# Editing an antibody against a DUF538 protein

The starting design is an antibody Fv set against a DUF538 domain-containing protein from rosids.

Target: MQKAAAAKRLLTKELKSKAEVYHGDKVCREKFCLLLAEKGLPEGLLRIENIEEYGYVKEIGFVWLKLEKKKEHRFDNIVVCYDSIVTAYVEPNKIKNLTGVKAKEFLVWFTLNEICVRSPPEGSIITFKSFVGLSMSFPFSFFKPT

Starting design: VH: QVQLQESGAEVMKPGASVKISCKATGYSSGGLGMEWMKQRPGGGLEYIGEIAPLQGVTYYNEKFKGKATFTADTSSNTAYMQLSSLTSEDSAVYYCARLHSGYGYWGQGTTLTVSS VL: DIELTQSPATLSVTPGDSVSLSCRASQSVRYSLHWYQQKSHEPPRLLIKYISYRESGIPSRFSGSGSGTDFTLSINSVETEDFGMYFCGQGRQPPRTFGGGTKLEIK

A model of the two together, with the target as the first chain:
């Protein structure tokens, strides 16, 4: 109840009036994937289907996704779970203040707050960070089709 | 900075039970998952299983079901493994470890000797 | 269970030699293959994670390669502190499993 109300406040009329807003899965997916690519983030990072709405406030980098329902996707040995409302701020190689996303490995799960990409010589690495200061690092290739 | 400290070496008689502790320090949060491994002298590593205290679940390798029991105290960042009905086959070094998500933290090992 | 088979069981070398250690999986582990070093009376130490990513503080003479089921740890110009046991381990699925190890010893 309180989290749904808080998410609703973040998507106020004023914020939406400043945003590029798209509706329908095809358009939302195309525009969101373009943003990820532009920012150096893997297009497959958030494998989300049946996207109802995507909003982007370019001035501050704020994005939101409204999904039909909660979703899950497996990336190798990691399962990423998405709530019906996902919000974040997107920067080059980074997603900050992420809400609505969890990651699970075997039995253990974490609520994610940040995702960042680094590109050392041996290959790009994606790091997932939780609210409690834990981080998980994976090869960029985890998030590509095999 | 992250350390896993296990309880000290144990010498036990066949048929007894023993409880090995593993305290995590250098973490800011409790309830982190913990994995357990067995290594016999000159042998390889065997995965016993794991506990995920925040999720309230455990996993046991089939080979160790009925032998090992995991518990945890999240307030003290301590995980426990109890080994029951000890035999000489249980003589080994036991490690707690945090290996998920590219981590490589291991306890110092607890040597268990079971002899009559 | 995913079985990991390491070869050879023992490598006897002189400091300065370059060596390769093999690890083969009974089924694909995709990227979840890691390498550990273990010296006498010590716990294992993570060297390489996810096939080829060196852990912080690990010398560049260690490198990992491979894919799917066939993996190699390479040590370029072995140093005296490198002698000990080397294990591969998989994190693809439970139960986590390890290879039998390769002992690197001085000739």
């Amino acid at each position: 109840m309180q989290k749904a109300a808080a998410a609703k406040r973040l998507l106020t009329k004023e914020l939406k009036s400043k945003a590029e807003v798209y509706h329908g899965d095809k358009v939302c997916r195309e525009k969101f994937c373009l943003l990820l690519a532009e920012k150096g983030l893997p297009e497959g990072l958030l494998r989300i289907e049946n996207i109802e709405e995507y909003g982007y406030v370019k001035e501050i980098g704020f994005v939101w996704l409204k999904l039909e329902k909660k979703k899950e996707h497996r990336f190798d040995n990691i399962v990423v779970c998405y709530d019906s409302i996902v919000t974040a701020y997107v920067e080059p190689n980074k997603i900050k203040n992420l809400t609505g996303v969890k990651a699970k490995e075997f039995l253990v799960w974490f609520t994610l707050n940040e995702i960042c990409v680094r590109s050392p010589p041996e290959g790009s690495i994606i790091t997932f960070k939780s609210f409690v200061g834990l981080s998980m690092s994976f090869p960029f290739s985890f998030f590509k089709p095999t | 900075q992250v350390q896993l400290q296990e309880s000290g070496a144990e010498v036990m008689k066949p048929g007894a039970s023993v409880k090995i502790s593993c305290k995590a320090t250098g973490y800011s949060s409790g309830g982190l998952g913990m994995e357990w491994m067995k290594q016999r002298p000159g042998g390889g590593l065997e995965y016993i299983g794991e506990i995920a205290p925040l999720q309230g679940v455990t996993y046991y390798n089939e080979k160790f079901k009925g032998k090992a029991t995991f518990t945890a105290d999240t307030s003290s960042n301590t995980a426990y493994m109890q080994l029951s009905s000890l035999t000489s086959e249980d003589s080994a070094v036991y490690y707690c470890a945090r290996l998920h998500s590219g981590y490589g933290y291991w306890g110092q090992g607890t040597t268990l000797t079971v002899s009559s | 269970d995913i079985e990991l088979t390491q070869s050879p069981a023992t490598l006897s070398v002189t400091p300065g030699d370059s060596v390769s250690l093999s690890c083969r999986a009974s089924q694909s582990v995709r990227y979840s293959l890691h390498w550990y070093q273990q010296k006498s009376h010590e716990p294992p130490r993570l060297l390489i994670k996810y096939i080829s990513y060196r852990e912080s503080g690990i010398p560049s003479r260690f490198s990992g390669s491979g894919s799917g089921t066939d993996f190699t740890l390479s040590i370029n110009s072995v140093e005296t502190e490198d002698f000990g046991m080397y294990f591969c381990g998989q994190g693809r699925q439970p139960p986590r499993t390890f290879g039998g190890g390769t002992k690197l010893e001085i000739k």

H: and L: mark the antibody's heavy and light chains, each numbered sequentially; target residues have no prefix. The heavy chain covers E105–W109 and the strand around L134. The light chain meets the D76–N77 loop and a hydrophobic patch of I125, F138, P139 and F142. All structures and binding effects here come from computation, not experiment.

## H:R98L/H:Y103F/L:S32D

H:R98 grazes F110, H:Y103 hydrogen-bonds to the S135 backbone, and L:S32 to D76. What happens when all three change? The predicted effect is strongly negative, and no reliable pose emerges. Losing the tyrosine hydroxyl or placing an acid beside D76 could be responsible.

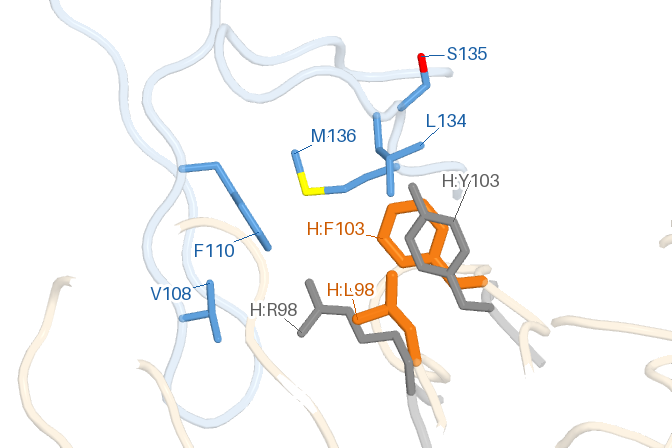
H:Y103F and H:R98L near F110 and S135, with old side chains gray, new ones orange and target residues blue. The close-ups each come from a single predicted structure, whose polar contacts are dashed; the discussion ignores those that don't recur across predictions.

## H:S101T/L:Y53H

H:S101 hydrogen-bonds twice to E105, while L:Y53 touches E122, G123, I125 and P139 and bonds to the S124 backbone. How do similar side chains fare? Predicted binding is about unchanged. Threonine keeps the bond made through its backbone and histidine keeps only I125; new contacts around F106–V108 may compensate.

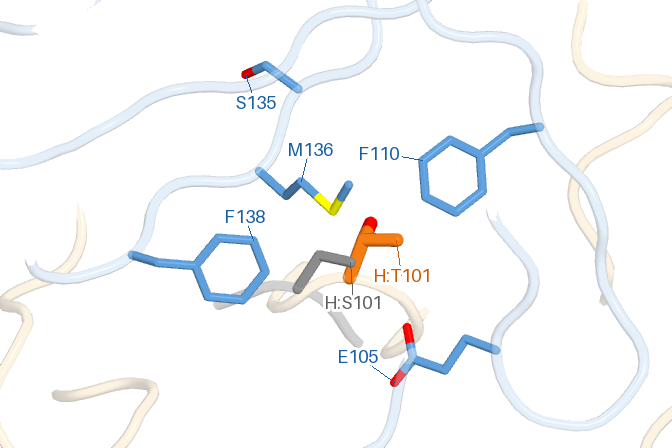
H:S101T beside E105, F110 and M136.

## L:Y31E/L:S32R/L:Y50N

L:Y31 rests against S141 and F142, L:S32 bonds to D76, and L:Y50 covers F138, P139 and F142. Do more polar residues suit these sites? This design is predicted to bind far worse and has no dependable pose. Stripping two rings from a hydrophobic patch is a plausible cause.

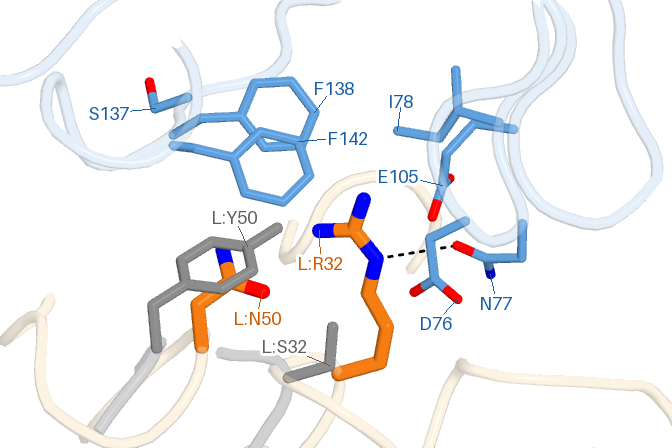
L:S32R and L:Y50N near D76, F138 and F142.

## H:G33D/H:Y59F/L:Y53D

H:G33 brushes V108, H:Y59 lies against L107, and L:Y53 spans I125 and P139. What do two acids and a phenylalanine do? They are expected to reduce affinity. H:F59 retains L107, but H:D33 meets nonpolar V108 and L:D53 only skims I125 and S137, so the acids seem the likelier culprits.

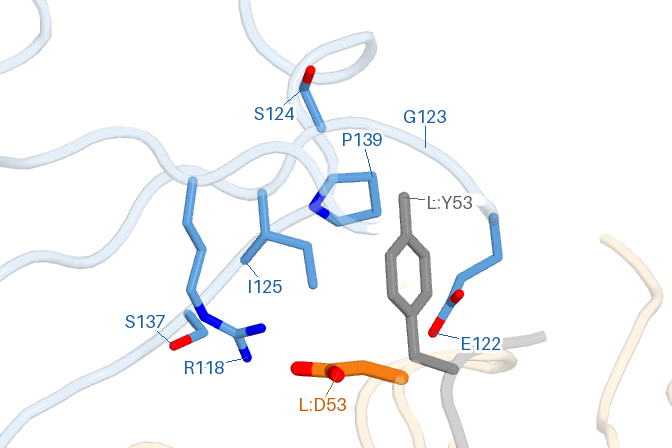
L:Y53D near I125, S137 and P139.

## H:G31Y/L:Y53L

H:G31 has no lasting contact, and L:Y53 still has its bond to S124. What follows from adding one ring and removing another? Predicted affinity hardly moves. H:Y31 just reaches V108, while L:L53 settles against I125, F138 and P139, suggesting that nonpolar contact can replace the bond.

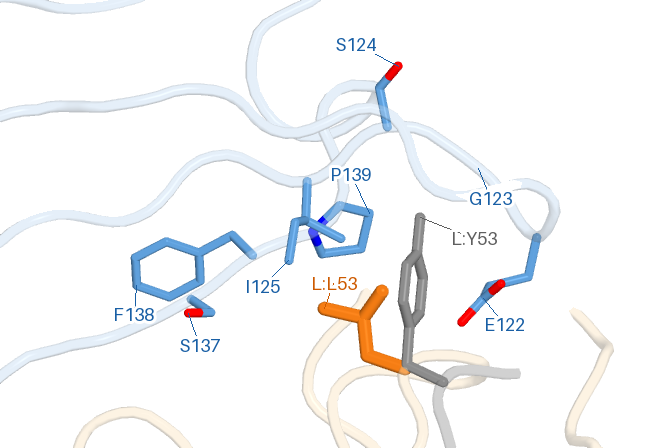
L:Y53L among I125, F138 and P139.

## H:A52M/L:Y50V

H:A52 touches L107, and L:Y50 lies over F138, P139 and F142. Does size matter if the replacements are nonpolar? The result is expected to be a much weaker binder, without a trustworthy pose. Methionine may crowd L107, or valine may be too short for its patch.

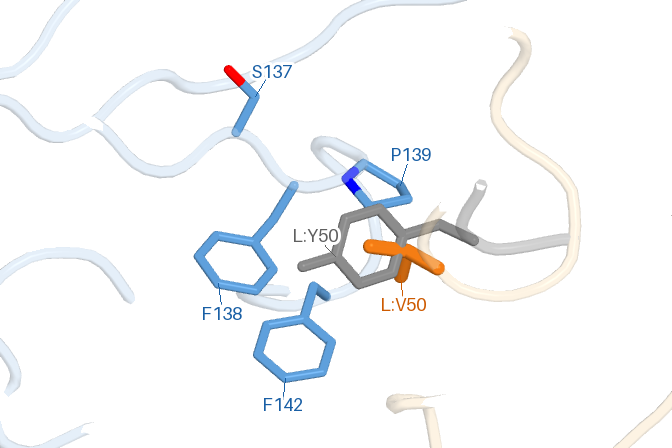
L:Y50V near F138, P139 and F142.

## H:Q55E/L:Y53L/L:R92L

H:Q55 touches V108 and W109, and L:Y53 reaches I125 and P139. L:R92 forms a salt bridge with D76 but sits near positive R74. How does this combination fare? It is predicted to bind better and becomes the running best. H:E55 bonds to the W109 backbone, L:L53 covers the hydrophobic patch, and L:L92 rests against D76 and N77. Relief of repulsion from R74 may contribute.

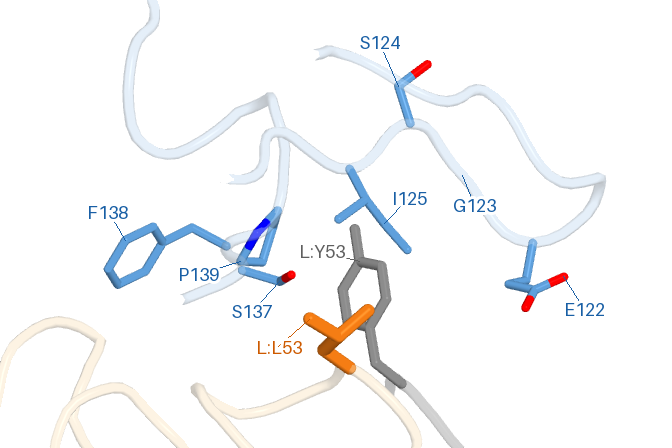
L:Y53L with S124, I125, F138 and P139.

## H:Y59W/L:S32D/L:Y50K

H:Y59 touches L107, L:S32 now bonds to D76 and N77, and L:Y50 covers its usual patch. What of a larger ring and two charges? The predicted effect is negative. Tryptophan adds F106, but L:D32 loses both bonds and approaches negative E105, while L:K50 keeps only F138. Either light-chain edit could outweigh the added contact.

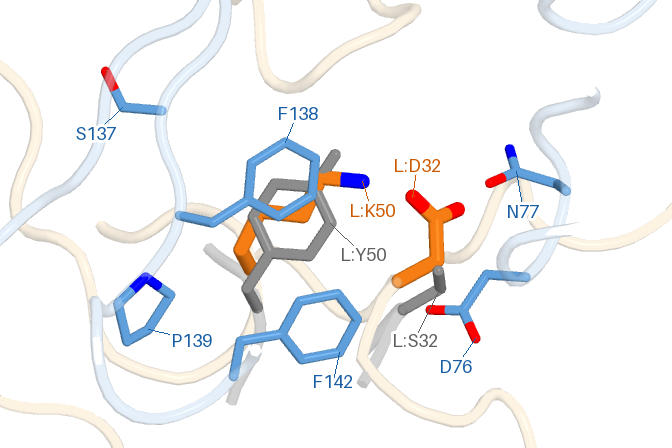
L:Y50K and L:S32D near D76, N77 and F138.

## H:E55D/L:R54H

H:E55 bonds to the W109 backbone, and L:R54 grazes E122. Does shortening them matter? Predicted binding stays level. Neither replacement holds a steady contact, so the W109 bond appears dispensable here.

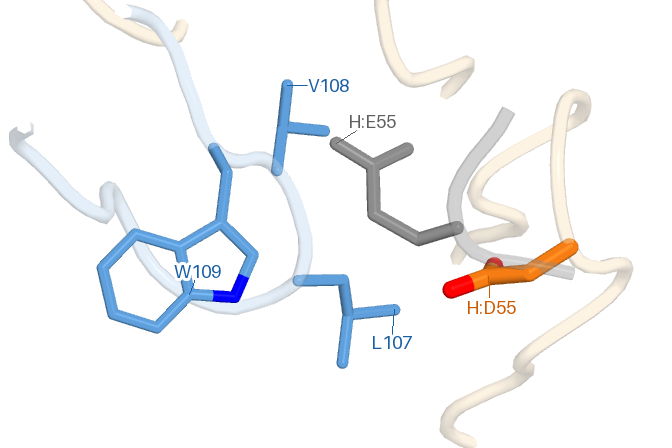
H:E55D near V108 and W109.

## H:G31L/H:L54R

Neither H:G31 nor H:L54 touches the target consistently. Can edits there make a difference? The pair is expected to enhance affinity and joins the running best. H:L31 remains out of contact, but H:R54 is long enough to bond to the W109 backbone, a possible source of the gain.

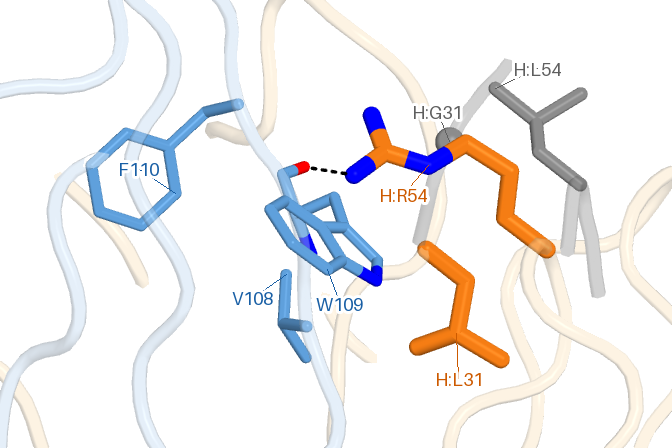
H:L54R and H:G31L near V108, W109 and F110.

## H:G33A/L:P94A

H:G33 brushes V108, and L:P94 leans on F106. What does alanine do at each? The predicted effect is neutral. Both contacts persist, suggesting that a small nonpolar residue suffices.

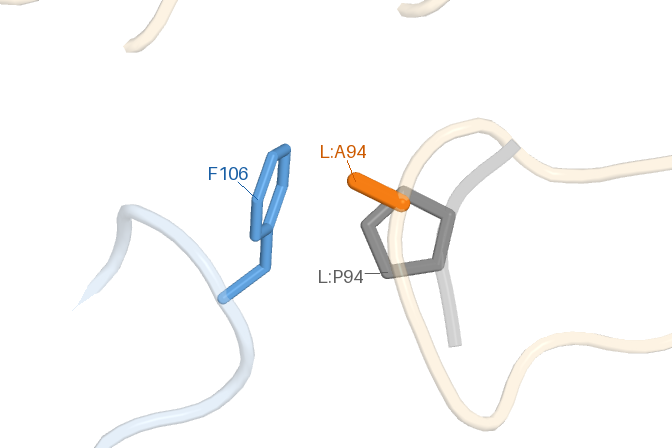
L:P94A beside F106.

## L:Y50D/L:S52Y/L:L53G

L:Y50 touches F138 and P139, L:S52 has no regular partner, and L:L53 touches I125 and P139. Can the ring move along the loop? Binding is predicted to be far worse. L:D50 skims S137, L:Y52 scarcely reaches P139, and L:G53 loses contact, probably leaving the hydrophobic patch uncovered.

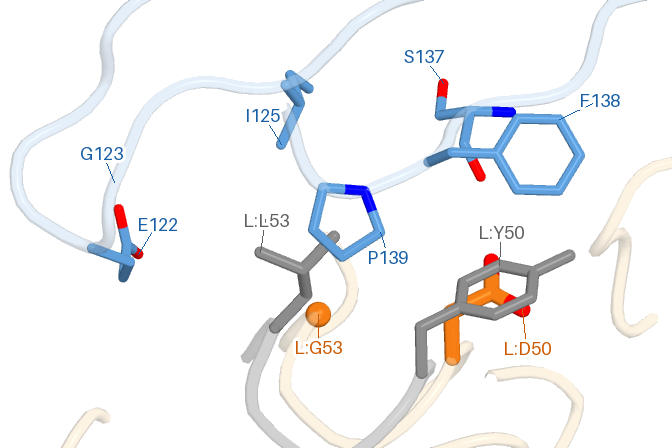
L:Y50D and L:L53G near I125, F138 and P139.

## H:T58L/L:L53V/L:L92H

H:T58 grazes L107, L:L53 meets I125 and P139, and L:L92 lies against D76 and N77. How does reshaping these three fare? It is expected to reduce affinity sharply. H:L58 loses contact, valine gives up I125, and histidine only brushes the loop. Both bonds to W109 also vanish, so the damage may be spread out.

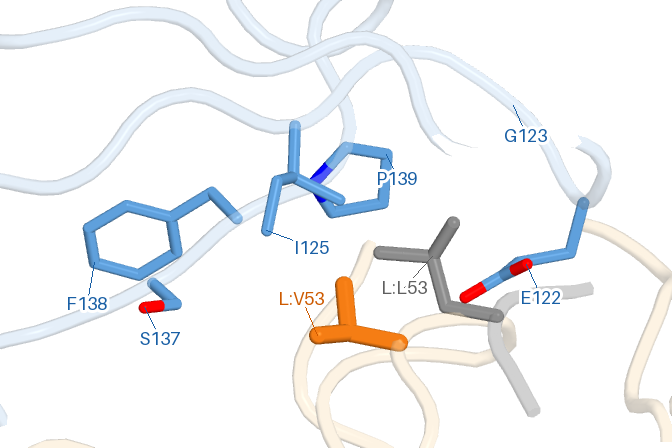
L:L53V near I125 and P139.

## H:G33A/H:V57A/L:L92D

H:G33 brushes V108, H:V57 touches L107, and L:L92 sits against D76 and N77. What do two alanines and an acid bring? This design is expected to be a much stronger binder and becomes the running best. The alanines keep their contacts, L:R30 gains a bond to the D76 backbone, and L:Y31 reaches F75 and D76. The neighboring loop may be seated better, but L:D92 lies near like-charged D76, and the contacts do not fully explain the gain.

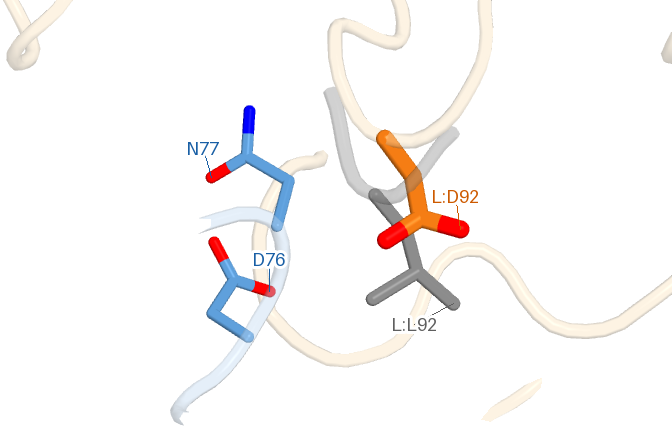
L:L92D beside D76 and N77.

## H:A57L/H:Y59I/L:D92F

H:A57 touches L107, H:Y59 touches F106, and L:D92 remains close to D76. Are hydrophobic replacements preferable? The predicted effect is strongly negative. L:F92 rests against D76 and N77 and bonds through its backbone to R74, but H:I59 shifts to L107, L:R30 loses its bond, and L:Y31 leaves F75. The added bulk may unsettle the neighboring residues.

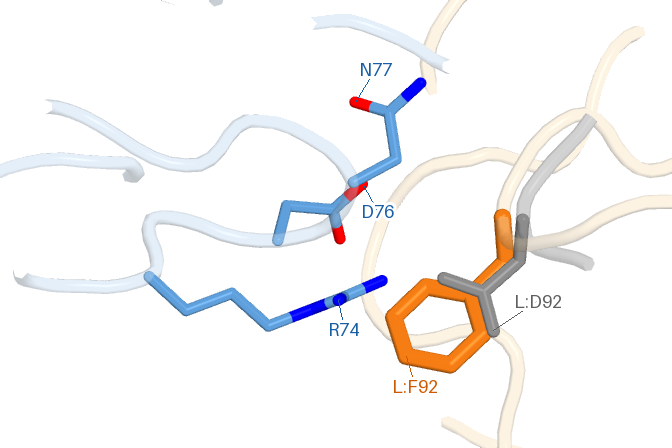
L:D92F beside R74, D76 and N77.

## What this target wants

The best design overall carries H:G31L/H:G33A/H:L54R/H:Q55E/H:V57A/L:Y53L/L:R92D and is predicted to bind far better than the start, with a confidently modelled interface.

Final design: VH: QVQLQESGAEVMKPGASVKISCKATGYSSGLLAMEWMKQRPGGGLEYIGEIAPREGATYYNEKFKGKATFTADTSSNTAYMQLSSLTSEDSAVYYCARLHSGYGYWGQGTTLTVSS VL: DIELTQSPATLSVTPGDSVSLSCRASQSVRYSLHWYQQKSHEPPRLLIKYISLRESGIPSRFSGSGSGTDFTLSINSVETEDFGMYFCGQGDQPPRTFGGGTKLEIK

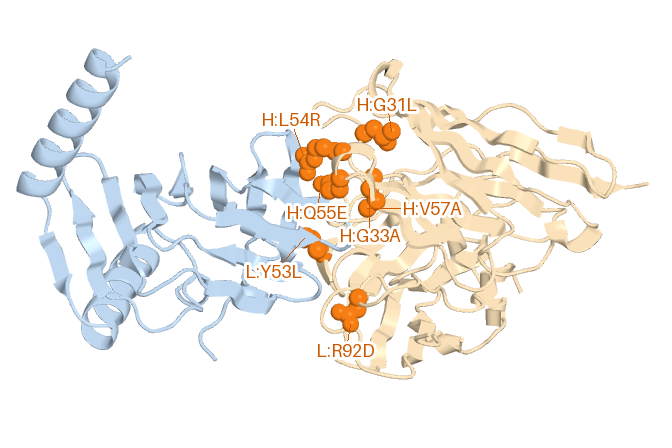
The final complex, with the target pale blue, the binder pale orange and changed side chains as orange spheres.

Because the edits came in groups, preferences at single positions are inferences. At the hydrophobic patch, the predictions favor tyrosine at L:50 and leucine at L:53, where tyrosine and histidine are also tolerated. Every design replacing L:Y50, or putting aspartate, glycine or valine at L:53, is predicted to bind worse.

At the D76–N77 loop, they favor a small, neutral hydrogen-bonding serine at L:32, flanked by L:R30 and L:Y31. Aspartate at L:92 belongs to the best combination despite its charge.

In the heavy chain, they favor small residues at H:52 and H:57 against L107, a ring at H:59 by F106, and long polar side chains at H:54 and H:55 near W109, although only H:E55 bonds there in the final model. H:S101 and H:Y103 keep their hydrogen bonds to E105 and S135.

The predictions argue against charge at L:32 or L:50, rings at L:92, extra bulk beside L107, and uncovering F138 and P139.